User: The target is an SHSP domain-containing protein from Candidatus Schekmanbacteria, possibly one domain of a longer chain. Small heat shock proteins are chaperones that help keep other proteins from clumping. The binder is a nanobody of 113 residues.
Target sequence: MDIYDKKPEEGIMDFEEFFDRFHNFVRHSRFSLEAVWRPSIDIVESDEEVIIFAELAGVNKSEVEITYKDGILRLRGNRKQPYAQNKKKFTQLEIEHGRFERLIKIEEKINAEEISVNLEEGILKIRLPFKERRKIIKVEIEE
Starting binder: QVQLQESGGGLVQPGGSLRLSCAASGTNFSDRAIGWYRQAPGKERELVASIFESDTKLYAESVEGRFTISRDNVKNTLYLQMNSLKPEDTAMYYCRDKRTNSWGQGTQVTVSS
What does the site look like, and how does the starting design sit on it?

Advisor: Treat everything here, structures and outcomes alike, as the output of a structural model: plausible, but never measured. Residues are numbered sequentially along each chain.

The site combines two stretches of the target. One runs from K61 and S62 through the strand V64 to K69, with R74 and R76 nearby. The other runs from A112 through the acidic E113 and E114 to I115, V117 and L119. So it offers greasy side chains, exposed strand backbone and charges of both signs.

In the binder, CDR2 does much of the work. F52 lies against the target's I115, S116 and V117, while K57 and Y59 pair backbone to backbone with the V64–Y68 strand. In CDR3, R96 and K98 reach the E113–I115 stretch. From the framework, E61 forms a salt bridge with the target's K69, and E64 with its R74 and R76.

User: Round one edits CDR2, T56→I. The threonine touches the target's V64 and V117. Is the T56→I variant going to bind the target worse than the parent, the best design so far?

Advisor: No, far better, by prediction, so I56 joins the parent. The isoleucine keeps V64 and V117 and adds the target's K61 and L119. K57 loses its hydrogen bonds to S62 and V64, yet the modelled balance is still strongly favorable. A likely reason is that a larger, fully nonpolar side chain suits this greasy patch better than a small polar one.

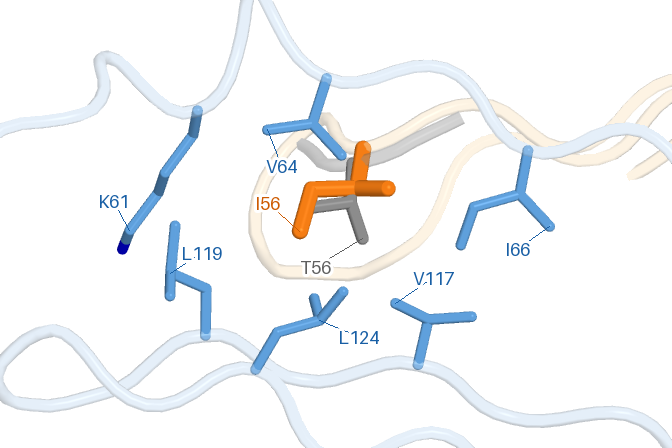
Close-up of T56→I near the target's K61, V64, V117 and L119, with the old side chain gray, the new one orange and target residues blue. These views use one predicted model apiece and draw its polar contacts as dashes; the text follows the consensus of the predictions, so the two can differ.

User: Next is K98→Q in CDR3. The lysine side chain hydrogen-bonds to the backbone of the target's E113 and I115. Is predicted binding preserved?

Advisor: Preserved and improved, according to the model, and Q98 is carried forward. The glutamine keeps the hydrogen bond to the backbone of I115 but gives up the one to E113, while neighboring R96 now also rests against E113. The contacts explain the gain only in part. What they do suggest is that a positive charge isn't essential at 98, perhaps because R96 already supplies one beside the target's acidic pair.

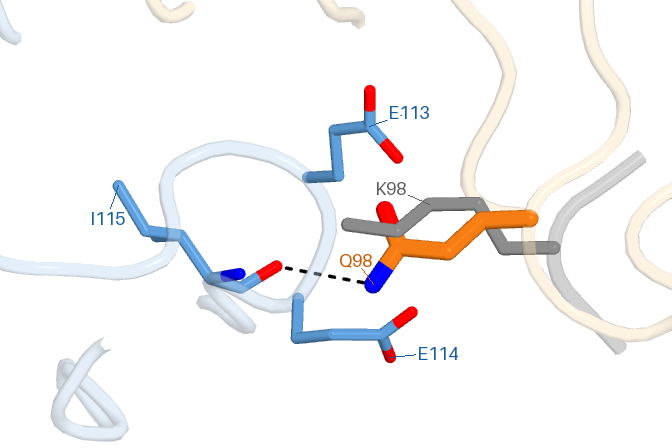
Close-up of K98→Q near the target's E113, E114 and I115.

User: Then Y59→D, in CDR2. Y59 lies against the target's E65 and pairs through its backbone with I66 and Y68. Does the variant bind less well than the parent?

Advisor: Yes, less well, the model predicts, so Y59 stays. The aspartate keeps both backbone pairings, but the side-chain contact with E65 is gone. Swapping a broad aromatic ring for a small acid removes that cover, and it probably doesn't help to put a negative charge near a glutamate.

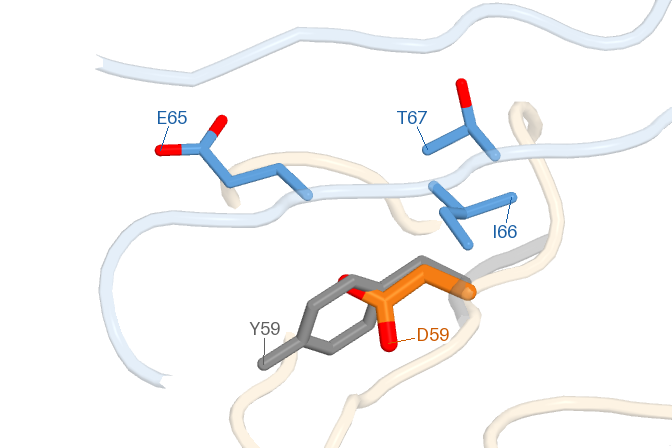
Close-up of Y59→D near the target's E65, I66 and T67.

User: What is the impact of F52→M on binding strength? This is the CDR2 phenylalanine that covers the target's I115, S116 and V117.

Advisor: Predicted binding strength decreases, and F52 remains in the parent. Methionine still touches S116 and V117 but loses I115. Both side chains are largely nonpolar, so the flat aromatic ring may be what covers this surface well.

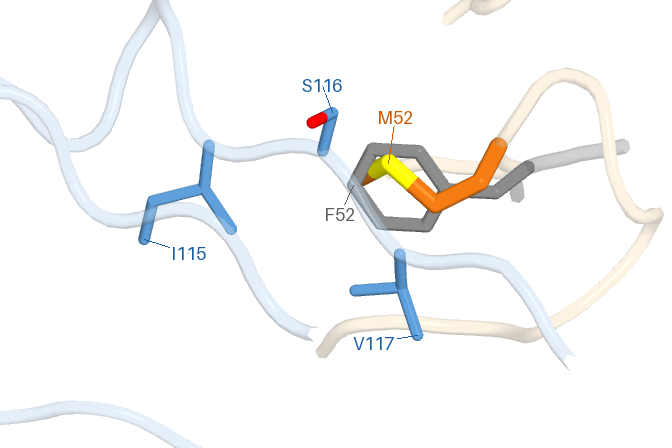
Close-up of F52→M near the target's I115, S116 and V117.

User: S54→G is next, also in CDR2. In the current parent, S54 touches the target's K61. Is the variant going to bind worse?

Advisor: No, the prediction is far better, and G54 enters the parent. The glycine has no side chain to lay on K61, but its backbone now pairs with that of the target's S62. Around it, E53 forms a salt bridge with K61, though it also sits near the like-charged E120, and D55 touches S62. R96 loses its packing against E113. Plausibly, glycine's small size and flexibility let this loop come closer.

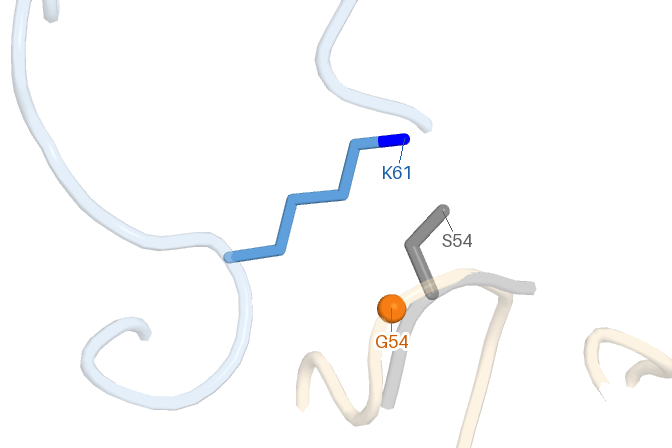
Close-up of S54→G near the target's K61.

User: Now the neighbor, D55→L. The aspartate touches the target's S62. Is binding preserved?

Advisor: Yes, essentially preserved in the model, but with no clear gain, so D55 stays. The leucine reaches K61 as well as S62. E53 shifts to touch K61 and N118, hydrogen-bonds to the backbone of L119 and moves away from E120. Against that, G54 loses its backbone pairing with S62. The gains and losses seem to offset each other.

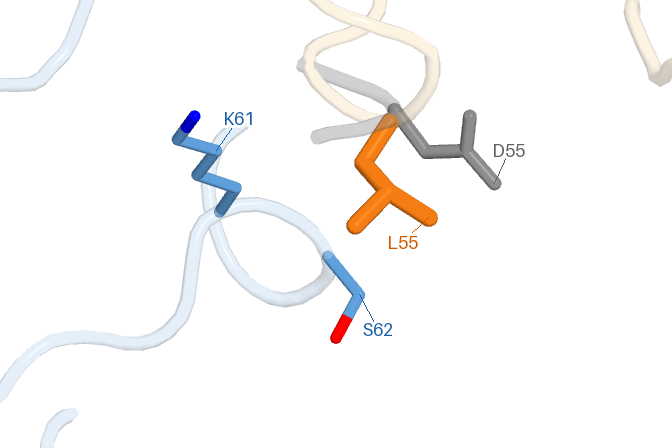
Close-up of D55→L near the target's K61 and S62.

User: Back to position 56, with I56→W. In the parent, I56 touches the target's K61, V64, V117 and N118. Does the tryptophan variant bind less well?

Advisor: Yes, far less well, by prediction, and I56 is kept. The model can't place W56 with confidence, so no contacts can be read from it. Tryptophan is much larger than isoleucine, and the simplest inference is that this spot lacks room for it.

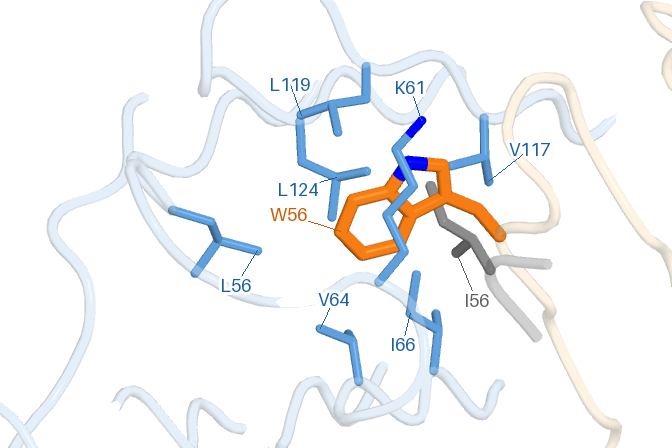
Close-up of I56→W near the target's K61, V64, V117 and L119.

User: What does F52→Y do to binding strength, given that F52 covers I115, S116 and V117?

Advisor: Predicted binding strength is essentially unaffected, and the parent keeps F52. The tyrosine holds all three contacts and adds a side-chain hydrogen bond to the backbone of I115. That extra bond brings no visible benefit, but the result fits the idea that an aromatic ring is what matters here.

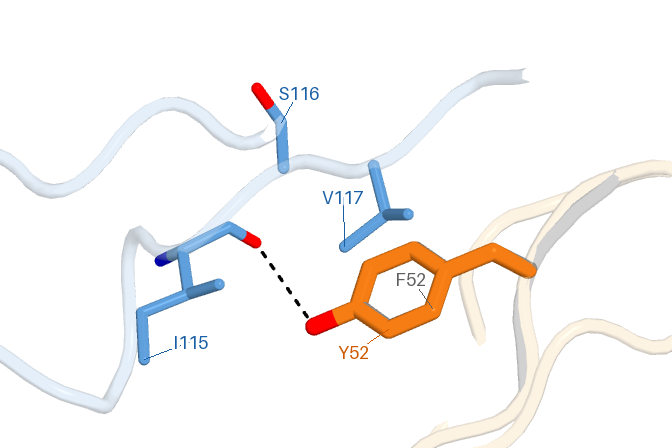
Close-up of F52→Y near the target's I115, S116 and V117.

User: L58→F, again in CDR2: the leucine sits on the target's I66 and I115. Is the variant going to bind worse?

Advisor: Yes, worse, the model predicts, so L58 stays. The phenylalanine keeps I66 and I115 and even adds Y68, so the contacts don't explain the loss. The bulkier ring may simply fit less comfortably, but that is a guess.

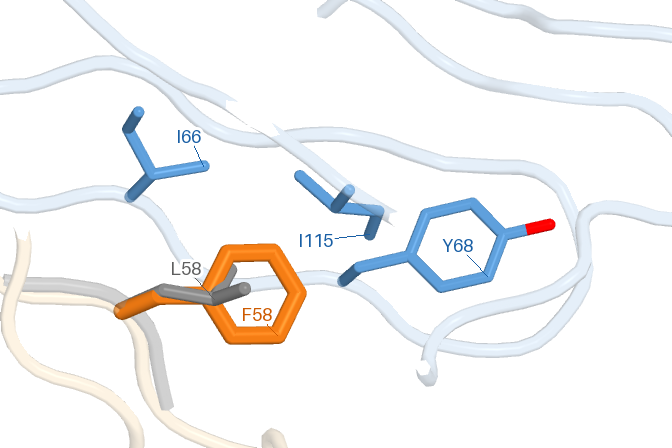
Close-up of L58→F near the target's I66, Y68 and I115.

User: And K57→Y? K57 pairs backbone to backbone with the target's V64 and I66. Is binding preserved?

Advisor: No, it's sharply reduced in the prediction, and K57 remains. Y57 keeps the pairing with I66 but loses the one with V64, and G54 loses its own with S62. E53 and D55 pick up contacts with K61, and E53 also with N118, without making up the difference. Tyrosine's bulk may disturb how this stretch lines up with the target strand.

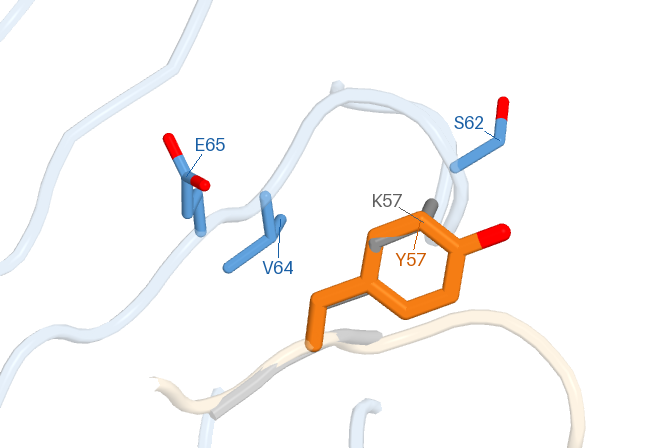
Close-up of K57→Y near the target's S62, V64 and E65.

User: Position 56 again, this time I56→F. Does this variant bind less well than the parent, where I56 touches K61, V64, V117 and N118?

Advisor: Yes, far less well, by prediction, and I56 holds its place. As with tryptophan, the model has no trustworthy placement for the new side chain. Phenylalanine is nonpolar too, so greasiness alone isn't enough; size and shape probably count.

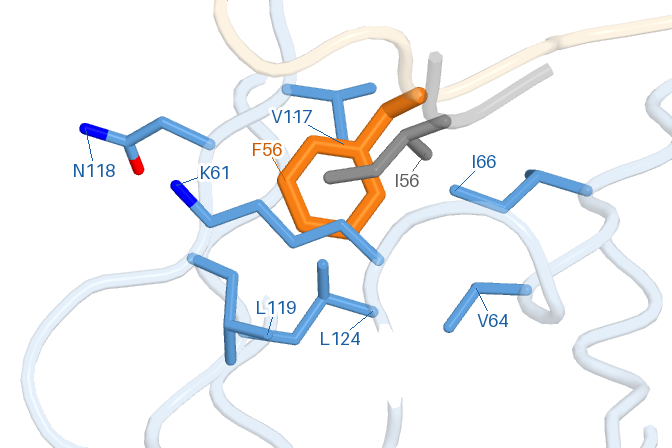
Close-up of I56→F near the target's K61, V64, V117 and N118.

User: What is the impact of G54→W, where the glycine's backbone pairs with the target's S62?

Advisor: Binding strength is predicted to drop steeply, so G54 stays. W54 rests on K61, but the pairing with S62 disappears, as do E53's salt bridge with K61 and I56's contact with that lysine. New contacts from L58 and E64 to the target's T67 don't compensate. A large side chain seems to push the loop out of its favorable arrangement.

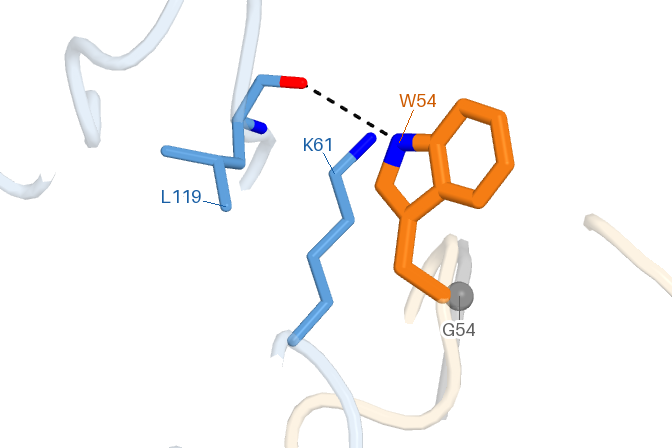
Close-up of G54→W near the target's K61 and L119.

User: Now I56→Q, which puts a polar side chain where I56 meets K61, V64, V117 and N118. Is it going to bind worse?

Advisor: Yes, far worse, in the model's estimate, and I56 is retained. Glutamine still touches K61, V64 and V117 but not N118, and E53 loses its salt bridge with K61. Most direct contacts survive, so the likely problem is their quality: a polar side chain gains little against nonpolar neighbors.

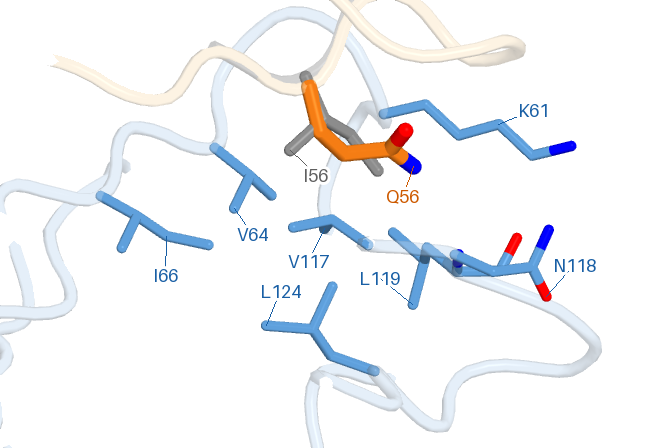
Close-up of I56→Q near the target's K61, V64, V117 and N118.

User: In CDR3, R96→V. R96 forms a salt bridge with the target's E114, and its side chain hydrogen-bonds to the backbone of E113. Is binding preserved?

Advisor: No, it's greatly reduced by prediction, so R96 stays. V96 makes no lasting contact with the target, and Q98 loses its hydrogen bond to I115 as well. Valine has neither the charge nor the hydrogen-bonding groups to answer this acidic stretch.

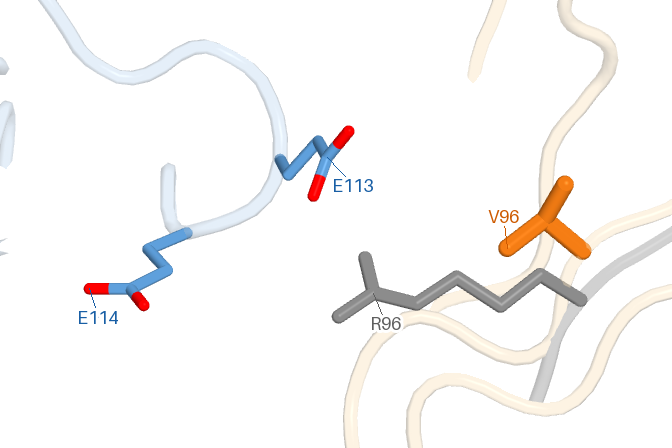
Close-up of R96→V near the target's E113 and E114.

User: F52→I swaps the ring over I115, S116 and V117 for a branched aliphatic side chain. Does it bind less well?

Advisor: Yes, far less well, the model predicts, and F52 is kept. Its placement of I52 is too uncertain to interpret. Alongside the weaker methionine and the equivalent tyrosine, this again points toward an aromatic side chain at 52.

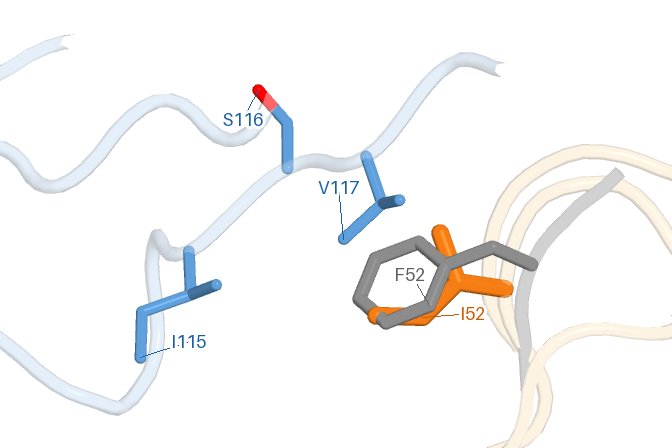
Close-up of F52→I near the target's I115, S116 and V117.

User: What about I56→L, a nonpolar side chain of the same size as the isoleucine that meets K61, V64, V117 and N118?

Advisor: Predicted binding strength decreases, though less severely than with the other replacements tried at 56, and I56 stays. Leucine keeps all four contacts and adds L119 and L124. But E53 loses its salt bridge with K61, G54 its pairing with S62, and D55 its contact with S62. The differently branched side chain may reach further at the neighbors' expense.

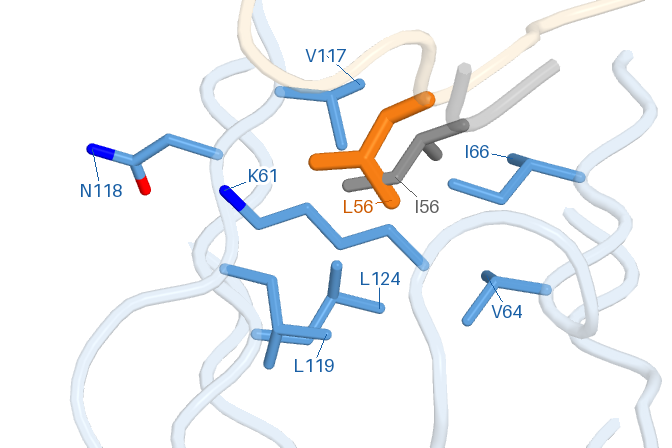
Close-up of I56→L near the target's K61, V117, L119 and L124.

User: R32→N moves to CDR1, where the arginine has no steady contact with the target. Is the variant going to bind worse?

Advisor: No, about equally, by prediction, so the parent keeps R32. The asparagine's side chain hydrogen-bonds to the backbone of the target's V117, but that brings no clear gain. Why the new bond adds so little, the contacts don't say.

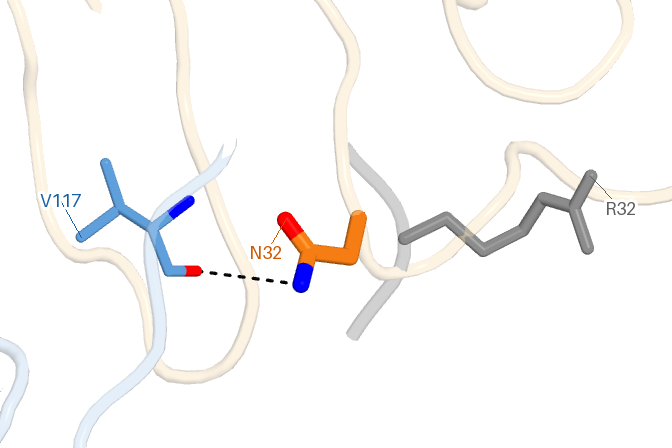
Close-up of R32→N near the target's V117.

User: Which design comes out best overall, then?

Advisor: The one carrying T56→I, K98→Q and S54→G together, predicted to bind far better than the starting design.
Best design: QVQLQESGGGLVQPGGSLRLSCAASGTNFSDRAIGWYRQAPGKERELVASIFEGDIKLYAESVEGRFTISRDNVKNTLYLQMNSLKPEDTAMYYCRDQRTNSWGQGTQVTVSS

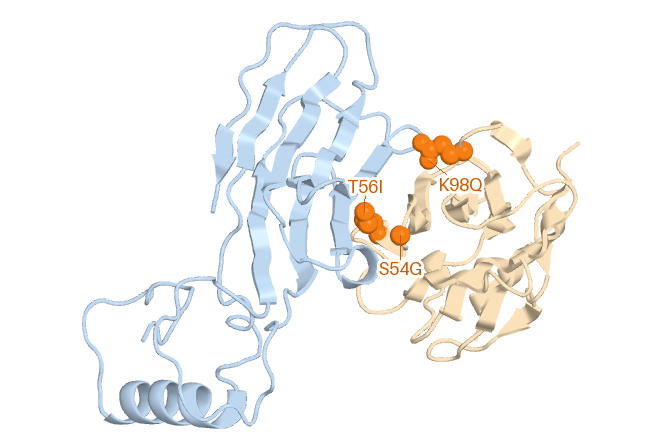
The whole complex, target pale blue and binder pale orange, with the side chains that differ from the start as orange spheres.

User: So what does this target want from a binder?

Advisor: The predictions favor a CDR2 that stays close to the target's strand. At 56, use isoleucine: leucine is weaker, while threonine, glutamine and the large aromatics are much weaker. At 52, keep an aromatic ring, phenylalanine or tyrosine, over I115, S116 and V117. At 54, glycine is favored, and bulk is to be avoided. K57 and L58 are best left alone, since the larger aromatics tried there cost binding in the model. At 59, tyrosine is preferred to an acid beside E65.

In CDR3, keep arginine at 96 to meet E113 and E114, with glutamine at 98 reaching the backbone of I115. Positions 55 and 32 look tolerant, at least to the single change tried at each.

The framework's E61 and E64 pair with the target's basic K69, R74 and R76. That charge match makes sense, but no edit tests it, so keeping it is a cautious choice rather than a shown need. Finally, don't judge an edit by its number of contacts: L58→F and I56→L both gain some, yet both are predicted to bind worse.